# Reading a nanobody's interface with a DUF2971 protein, swap by swap

The target is a DUF2971 domain-containing protein from Clostridia, possibly just one domain of it. The site spans strands, loops and helices, mixing hydrophobic patches with charged side chains.

Target sequence: MDYLYHYTNLSALARILKNRTIRLNSLKNVDDLNELVSADYSKAGQYCFVSSWTSEKEESIPMWNMYSNMDGVRIRLPVNPFERYTWEDPLQKGSIITSYIPQKDLYRENMFPLIEDDILHKVNYTDDEQLLYPNLRREVQHGIHIGYYIEINKLGKNKNISWEFQKEWRYLLYFMPISLKDMLKEPKLTKRRMGERVRNNINVAQDDYFLKIREECLDELEILCAPKIDKGDRILLECLTQVYCPQAIIKDSMLRIR

Starting nanobody: QVQLQESGGGLVQAGGSLRLSCAASERLSDFGSLGWFRQGPGKEREFAAAIRWSGGSTYYADSVKGRFTISRDNDKNTVYLQMNSLKPDDTAVYYCAALLMLNLLGTSNEDFYDYWGQGTQVTVSS

Co-folded model of the target and the binder:
Amino acid sequence: MDYLYHYTNLSALARILKNRTIRLNSLKNVDDLNELVSADYSKAGQYCFVSSWTSEKEESIPMWNMYSNMDGVRIRLPVNPFERYTWEDPLQKGSIITSYIPQKDLYRENMFPLIEDDILHKVNYTDDEQLLYPNLRREVQHGIHIGYYIEINKLGKNKNISWEFQKEWRYLLYFMPISLKDMLKEPKLTKRRMGERVRNNINVAQDDYFLKIREECLDELEILCAPKIDKGDRILLECLTQVYCPQAIIKDSMLRIR
Amino acid sequence: QVQLQESGGGLVQAGGSLRLSCAASERLSDFGSLGWFRQGPGKEREFAAAIRWSGGSTYYADSVKGRFTISRDNDKNTVYLQMNSLKPDDTAVYYCAALLMLNLLGTSNEDFYDYWGQGTQVTVSS
């Protein structure tokens, strides 16, 4: 699989092209409210940040309707089109990390990232309630003390089978409601407080995060106009691409809809 | 209830080799890192080696670099520590540990590790 497709609107595309970024949005802001909930927490999905794509090359009428009024755009980019950064682990001198998250973003207060190599996940469609609503809390023991760890990375990977038509692939990031400065000072206390903050549904500092796109991936950008795109918007799209991405290929929908 | 079980310790002469094993009761993919710490007689516990799940990166204390190799077998849920060119100073109780959270967190910092094994004795005679 070489490419993924993203349905969006012209306004969002303008920000993508100008800023060279893809927005990941908290699950609390997505259409399927069931993704916000786990078996043991009512709002744990808020810490899971998603950009939704599909492997389906064929145009999808449901996707055009869901993400626009048949008047938006669909973009095509290579899989994993994001910049990677190399930096020294602030918690372990001499340890080198390669991540999709730049080092400066570790220092955001109340928005601490979980760093994983693989951020691209194929959504699993299921009726299994244990997968749809997992228990996230795990008991941990350190000496004589008992605490709890939150397996937040179980969220965002399963959807009810009624959504299977999307054939969704996701870029997933997780941000916890703690700060690096507190982990540096009091790691055991901060890990315990993270569990309490999740239990109390404490918000992270922002509801979205932006991943930087590699310039060579923008050379492969393909933009498909929706079936009912406004003629003025079609002109604005051409102007936008001439300024920010002149190599982009613009195509019109093959669908005929009245 | 994650359990970590070390094995492979024992008595060995200086210059010899041992391989330690750490079997986990859960899949290794459920952990961010697995590592080995050691505590010699009259000493504080210190970091020896760790392996990250993500990317498979390995980390070593300066005192063991080039002599020790950490590896994993995901199918057996087991982490290994191959110890070569052993010295009397390597005599210690070796503990396996697992870190559930935060690939970023200091993999050499014992305060971040969530689960610990019982330890296995390694004794290196001159």
């Amino acid at each position: 699989m070489d490419y993924l497709y993203h349905y969006t609107n012209l306004s969002a595309l303008a920000r993508i092209l100008k800023n060279r970024t893809i927005r990941l949005n908290s699950l609390k802001n997505v259409d399927d409210l069931n993704e916000l909930v786990s078996a043991d927490y009512s709002k744990a999905g808020q810490y899971c940040f998603v950009s939704s794509w599909t492997s389906e090359k064929e145009e999808s009428i449901p996707m055009w309707n869901m993400y626009s009024n048949m008047d938006g755009v669909r973009i095509r980019l290579p899989v994993n089109p994001f910049e990677r950064y190399t930096w020294e682990d602030p918690l372990q001198k001499g340890s080198i990390i390669t991540s999709y998250i730049p080092q400066k973003d570790l220092y955001r207060e109340n928005m601490f990232p979980l760093i994983e190599d693989d951020i691209l996940h194929k959504v699993n469609y299921t009726d299994d309630e244990q997968l749809l609503y997992p228990n996230l809390r795990r008991e941990v023991q350190h000496g004589i003390h008992i605490g709890y760890y939150i397996e937040i990375n179980k969220l965002g990977k399963n959807k009810n089978i009624s959504w299977e038509f999307q054939k969704e692939w996701r870029y997933l990031l997780y941000f916890m409601p703690i700060s690096l400065k507190d982990m540096l000072k009091e790691p055991k206390l901060t890990k315990r407080r993270m569990g309490e903050r999740v239990r109390n549904n404490i918000n992270v500092a922002q509801d979205d995060y932006f991943l930087k796109i590699r310039e060579e991936c923008l050379d492969e950008l393909e933009i498909l106009c929706a079936p009912k795109i406004d003629k003025g918007d079609r002109i604005l799209l051409e102007c936008l691409t001439q300024v920010y991405c002149p190599q982009a290929i613009i195509k019109d929908s093959m669908l005929r809809i009245r | 209830q994650v359990q970590l079980q070390e094995s492979g310790g024992g008595l060995v002469q200086a210059g010899g080799s041992l391989r330690l094993s750490c079997a986990a009761s859960e899949r290794l993919s459920d952990f961010g890192s697995l590592g080995w710490f050691r505590q010699g007689p009259g000493k504080e516990r210190e970091f020896a080696a760790a392996i990250r799940w993500s990317g498979g990166s390995t980390y070593y204390a300066d005192s063991v670099k080039g002599r020790f190799t950490i590896s994993r077998d995901n199918d057996k849920n087991t982490v290994y520590l191959q110890m070569n060119s052993l010295k009397p100073d390597d005599t210690a109780v070796y503990y396996c540990a697992a870190l559930l959270m935060l690939n970023l967190l200091g993999t050499s910092n014992e305060d971040f590790y969530d689960y610990w094994g019982q330890g296995t004795q390694v004794t290196v005679s001159s």

Numbering runs sequentially along each chain and follows no antibody scheme. Every structure and every change in binding here comes from computation, with nothing measured.

The starting nanobody meets the target mostly through its third binding loop, CDR3, with some help from CDR1 and CDR2. Each variant is built on the current lead and compared with it.

## S108G and F112L

Do S108G and F112L together raise binding?

Prediction: They do, and this variant becomes the current lead. In CDR3, glycine gives up serine's packing against target Q92 but keeps the backbone hydrogen bond to it. Leucine retains target P187 and K191 while releasing L91 and M183. Nearby, binder N109 gains a hydrogen bond to the backbone of target L91. Smaller side chains may let the loop settle better.

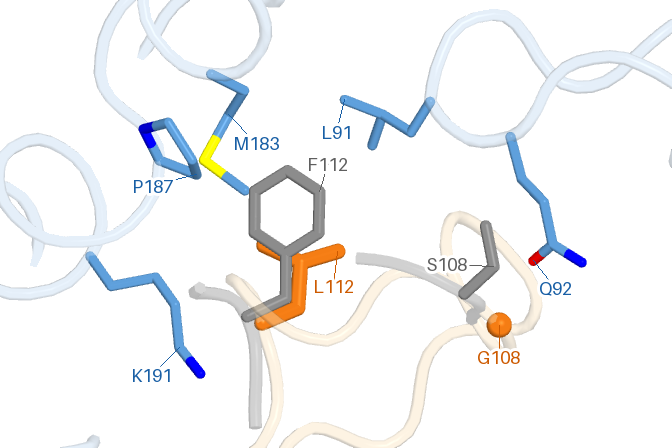
S108G and F112L, with old side chains in gray, new in orange, and target L91, Q92, M183, P187 and K191 in blue. The close-ups each come from a single predicted structure, whose polar contacts are dashed; the discussion ignores those that don't recur across predictions.

## N103Q and L112E

What do N103Q and L112E mean for binding?

Prediction: Greatly reduced binding, with no reliable pose. In the lead, binder N103 hydrogen-bonds to the backbone of target I115, and binder L112 rests on target P187. Glutamine may overshoot that bond, or glutamate's charge may suit the nonpolar proline poorly.

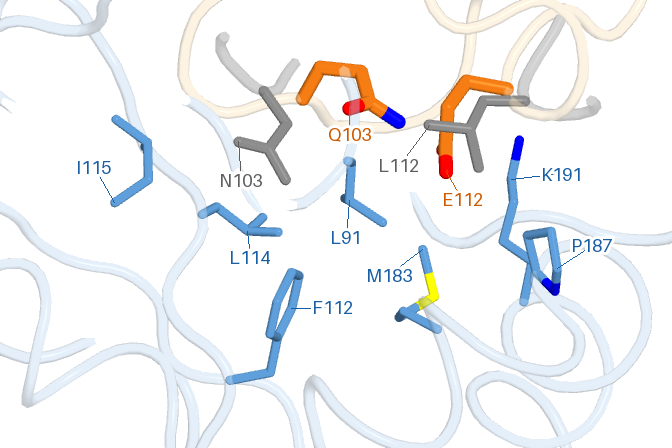
N103Q and L112E laid onto the earlier pose, beside target L114, I115, P187 and K191.

## G106K and Y115H

Would G106K and Y115H be worth keeping?

Prediction: No, binding declines sharply, and the nanobody cannot be placed with confidence. Binder G106 normally bonds through its backbone to target D89, while binder Y115 only grazes target E139 and V140. Lysine may crowd the loop, though the histidine could also be responsible.

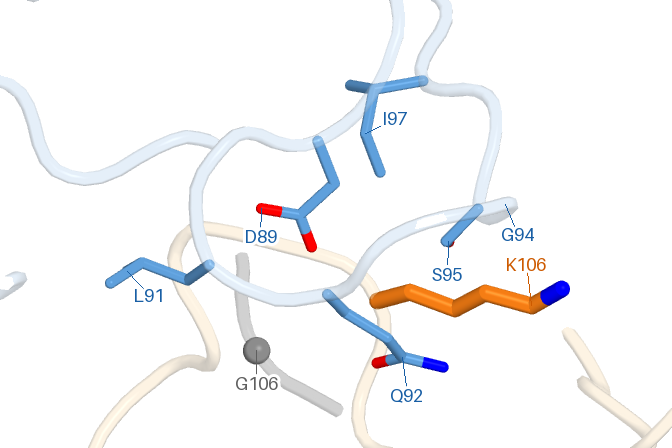
G106K laid onto the earlier pose, near target D89, L91 and Q92.

## L104S and Y113T

Does pairing L104S with Y113T strengthen binding?

Prediction: It doesn't; it weakens it greatly, leaving no dependable pose. Binder L104 lies against target I115, E116 and D117, and serine offers much less surface for that. Binder Y113 has no steady target contact in this lead, so contacts cannot explain any part it plays.

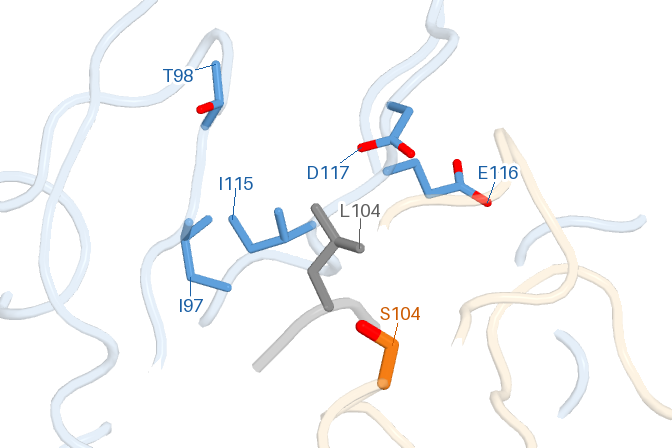
L104S beside target I97, I115, E116 and D117.

## L104T and T107I

How does binding respond to L104T and T107I?

Prediction: Binding is enhanced, and both swaps join the current lead. Binder T104 keeps the backbone pairing and packing with target I115 and adds a hydrogen bond to its backbone. Threonine plausibly suits this spot by offering both a hydroxyl and a methyl group. Binder I107 preserves the backbone bond to target Q92, and binder L100, N103 and Y115 gain contacts with target V140, P113 and H142, respectively. Neither swap can take sole credit.

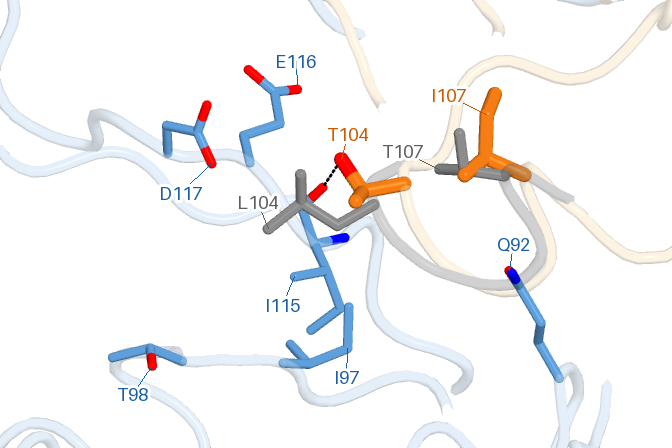
L104T and T107I with target Q92, I97 and I115.

## D30R and I107T

If D30R and I107T were adopted, would they help?

Prediction: No, binding falls steeply. In CDR1, D30 forms a salt bridge with target R138. Arginine finds target E151 instead, but sits near the positive R138 and K154, where repulsion is likely. Restoring binder T107 adds a hydrogen bond to target Q92, while binder N103 loses target P113 and L114.

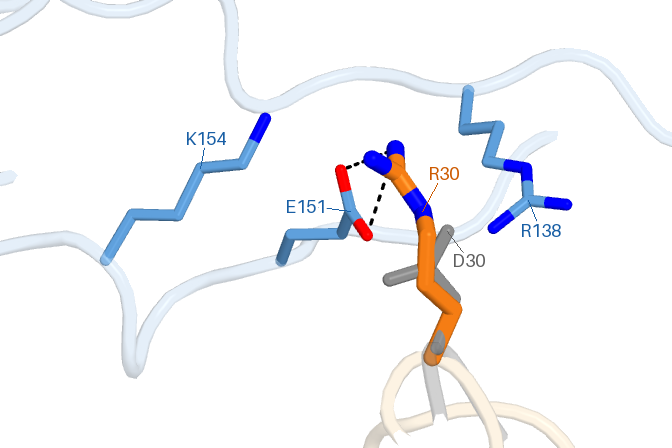
D30R near target R138, E151 and K154, with the old binder laid onto the new pose.

## Y113R

Does Y113R raise binding?

Prediction: It doesn't; it lowers it substantially. In the current lead, the backbone of binder Y113 hydrogen-bonds to target K188. Arginine makes no lasting contact, the pose shifts, and binder L100 comes away from target V140 and Y149. The tyrosine may help hold CDR3 in shape.

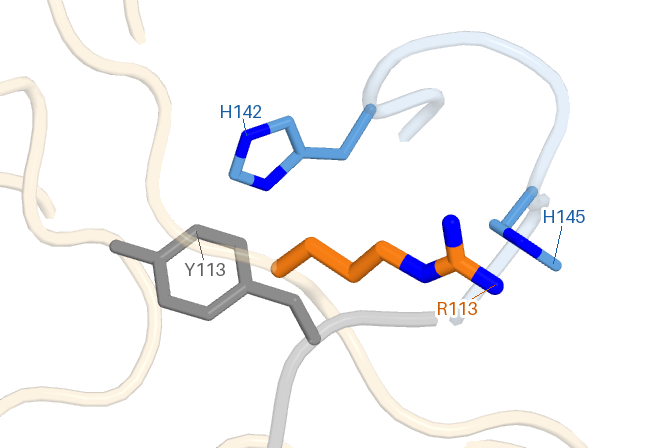
Y113R with target H142 and H145.

## L102W and G106K

What is the binding consequence of L102W with G106K?

Prediction: Much weaker binding, and no trustworthy pose. Binder L102 sits against target Y149 and N153, where tryptophan may be too bulky. Lysine again replaces the glycine that bonds to target D89, so either swap could be the cause.

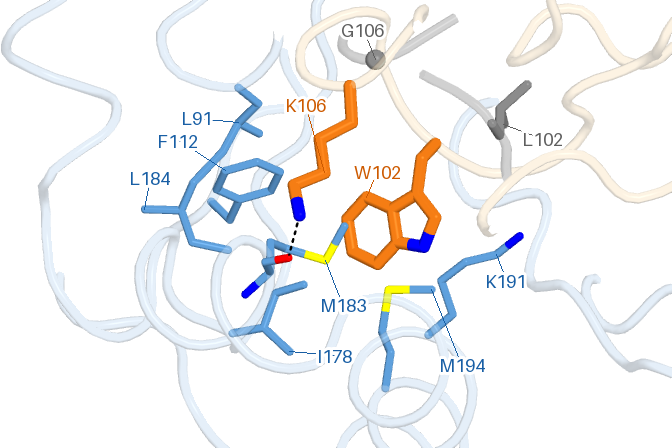
L102W and G106K among target L91, F112, M183 and M194.

## F31Y and G106I

Are F31Y and G106I worth adopting?

Prediction: No, binding declines markedly. In CDR1, F31 touches target V140 and bonds through its backbone to target Y149; tyrosine holds neither contact. Binder I106 only brushes target D89, L91 and M183, without glycine's backbone bond. Fresh bonds from binder L100 and L102 to target Y149 evidently do not compensate.

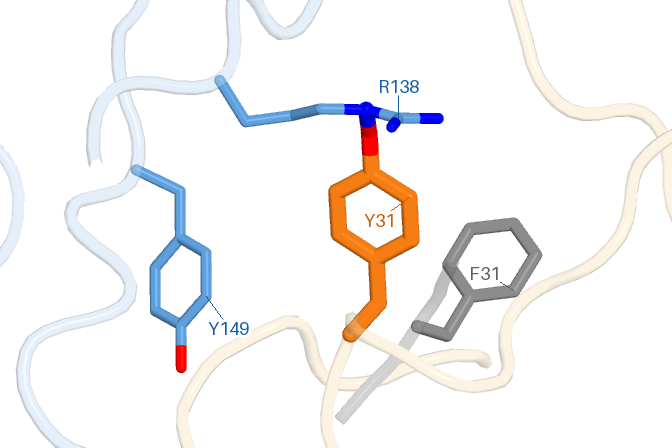
F31Y near target R138 and Y149, with the old binder laid onto the new pose.

## F31E

Does F31E improve binding?

Prediction: It doesn't; it lowers it. Glutamate hydrogen-bonds to target N153 but gives up the contacts with V140 and Y149. Although binder R27 and S29 pick up target R138 and Y149, respectively, the lost hydrophobic contact seems to matter more.

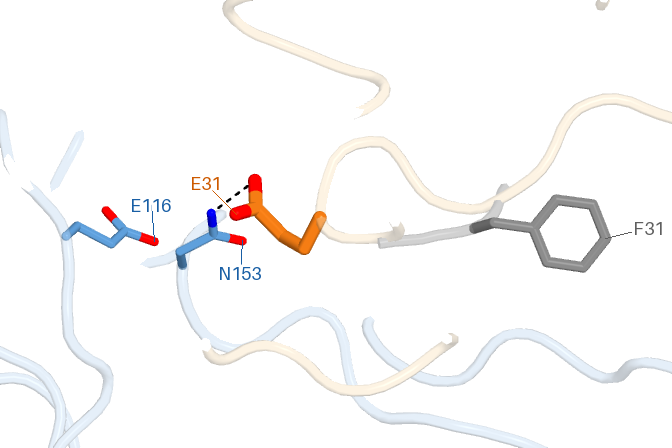
F31E near target E116 and N153, with the old binder laid onto the new pose.

## G32I and G106H

What happens to binding with G32I and G106H?

Prediction: It drops heavily, and the pose becomes uncertain. Binder G32, in CDR1, lies just within reach of target Y149, and binder G106 bonds to target D89. Both swaps add bulk and restrict the backbone where glycine's freedom may be needed.

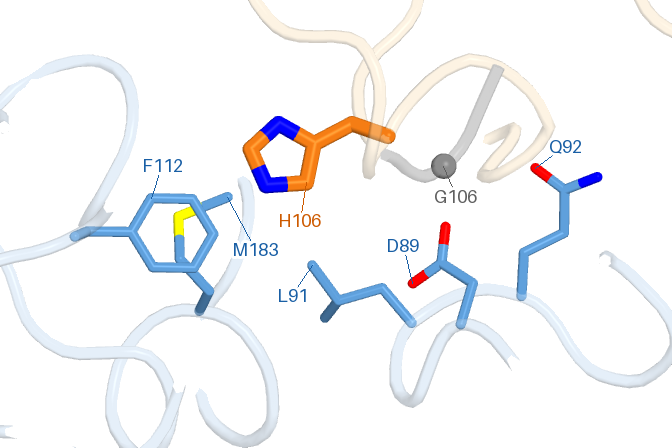
G106H beside target D89, L91, Q92, F112 and M183.

## Y113D

Would Y113D be a swap to keep?

Prediction: No, binding is far weaker, and no convincing pose emerges. Aspartate might look like a partner for target K188, but binder Y113 reaches that lysine through its backbone. With both charges faring badly here, a structural role for the ring seems plausible.

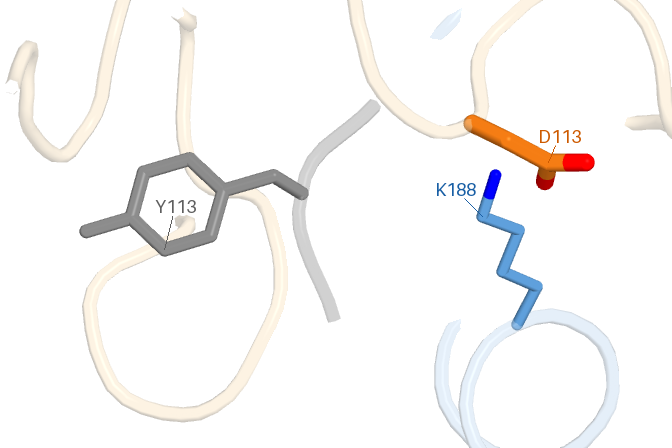
Y113D laid onto the earlier pose, next to target K188.

## L112F

Does L112F, which restores the starting residue, raise binding?

Prediction: It doesn't; it lowers it greatly. The ring regains target L91 and M183 and keeps P187 and K191, while binder Y115 loses target H142. The added contacts do not explain the drop, though the larger ring may displace the loop. This lone swap shows that leucine is favored in the current lead.

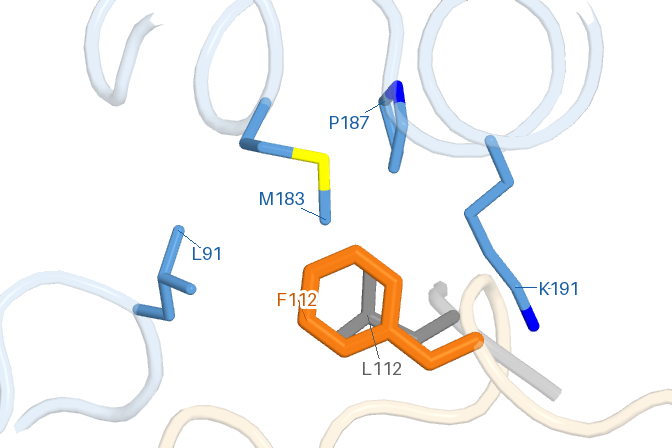
L112F against target L91, M183, P187 and K191.

## N109L

How does N109L affect binding?

Prediction: Binding is sharply reduced, with no clear placement on the target. Binder N109 leans on target L91 and hydrogen-bonds to its backbone. Leucine is similar in size but cannot make that bond, which suggests the amide matters.

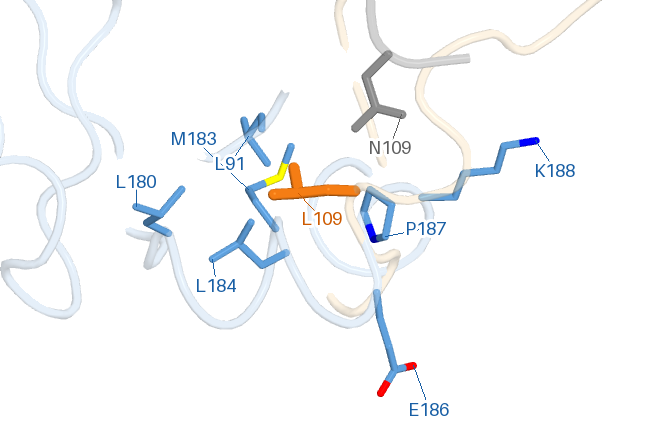
N109L laid onto the earlier pose, near target L91, M183 and P187.

## G108L

If G108L were adopted, would it be worth keeping?

Prediction: No, binding declines a great deal. Leucine presses against target Q92, but binder positions 107 and 108 both lose their backbone bonds to it, while binder N109 gains one. The bulk appears to shift how this stretch meets the target.

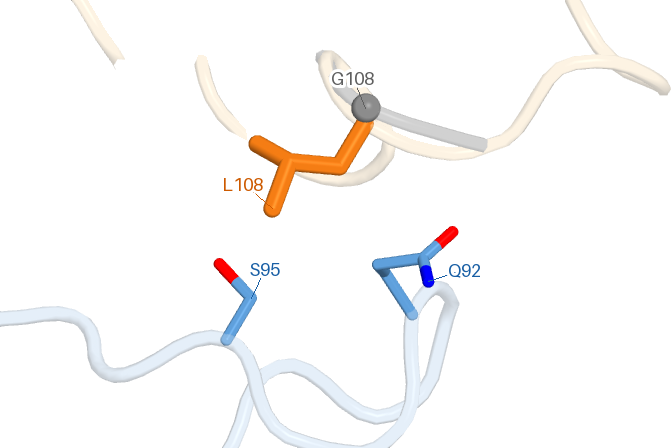
G108L with target Q92 and S95.

## L102N

Does L102N raise binding?

Prediction: It does, and the swap enters the current lead. Asparagine stays against target Y149 but lets go of N153. Binder Q1 gains target H142, while binder L105 and I107 lose contacts with target D89 and Q92, respectively. A polar side chain may be more comfortable here, but the contacts give no clear explanation.

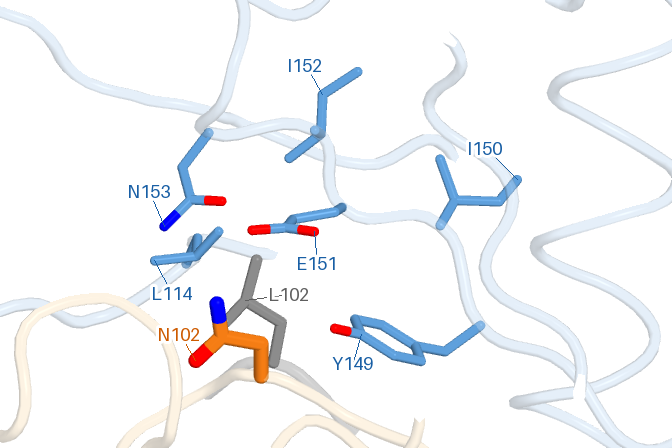
L102N near target L114, Y149, E151 and N153.

## N103S and N109F

What do N103S and N109F do to binding?

Prediction: They reduce it severely, leaving the pose unresolved. Binder N103 hydrogen-bonds to the backbone of target P113 and I115, and binder N109 to that of target L91. Serine may be too short to stand in, and phenylalanine has no polar group to offer.

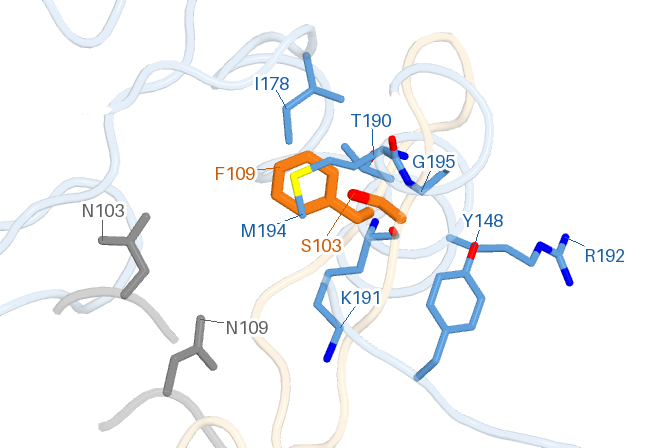
N103S and N109F laid onto the earlier pose, with target Y148, K191 and M194.

## The resulting design

The best design carries L102N, L104T, T107I, S108G and F112L, all in CDR3. It is predicted to bind far better than the start, and its interface is modelled with confidence.

Final sequence: QVQLQESGGGLVQAGGSLRLSCAASERLSDFGSLGWFRQGPGKEREFAAAIRWSGGSTYYADSVKGRFTISRDNDKNTVYLQMNSLKPDDTAVYYCAALLMNNTLGIGNEDLYDYWGQGTQVTVSS

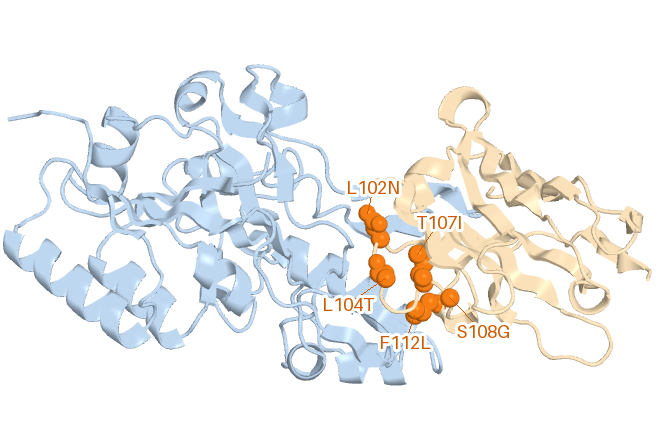
The whole final complex, with the target pale blue, the binder pale orange and the changed side chains as orange spheres.

## What this target wants

The predictions favor a CDR3 that hydrogen-bonds to the backbone of the target's loops through compact polar side chains: asparagine at 103 for target P113 and I115, threonine at 104 for target I115, and asparagine at 109 for target L91. They favor glycine at 108 beside target Q92, and probably at 106 beside target D89, though 106 is never changed alone.

Hydrophobic contacts surround these bonds in the final model. Binder F31, L100 and Y115 gather around target V140, and binder L105 meets target W87, F112 and I115. Binder R52 and D114 add salt bridges to target E116 and K191, although neither is varied. Among the residues tried, the predictions prefer asparagine at binder position 102, leucine at 112 and tyrosine at 113.

They disfavor bulk in place of the CDR3 glycines, charge at binder positions 31 and 113, loss of the amide at 109, and probably positive charge near target R138. Extra contact is no guarantee either: phenylalanine at binder position 112 touches more of the target than leucine does, yet is predicted to bind much less well.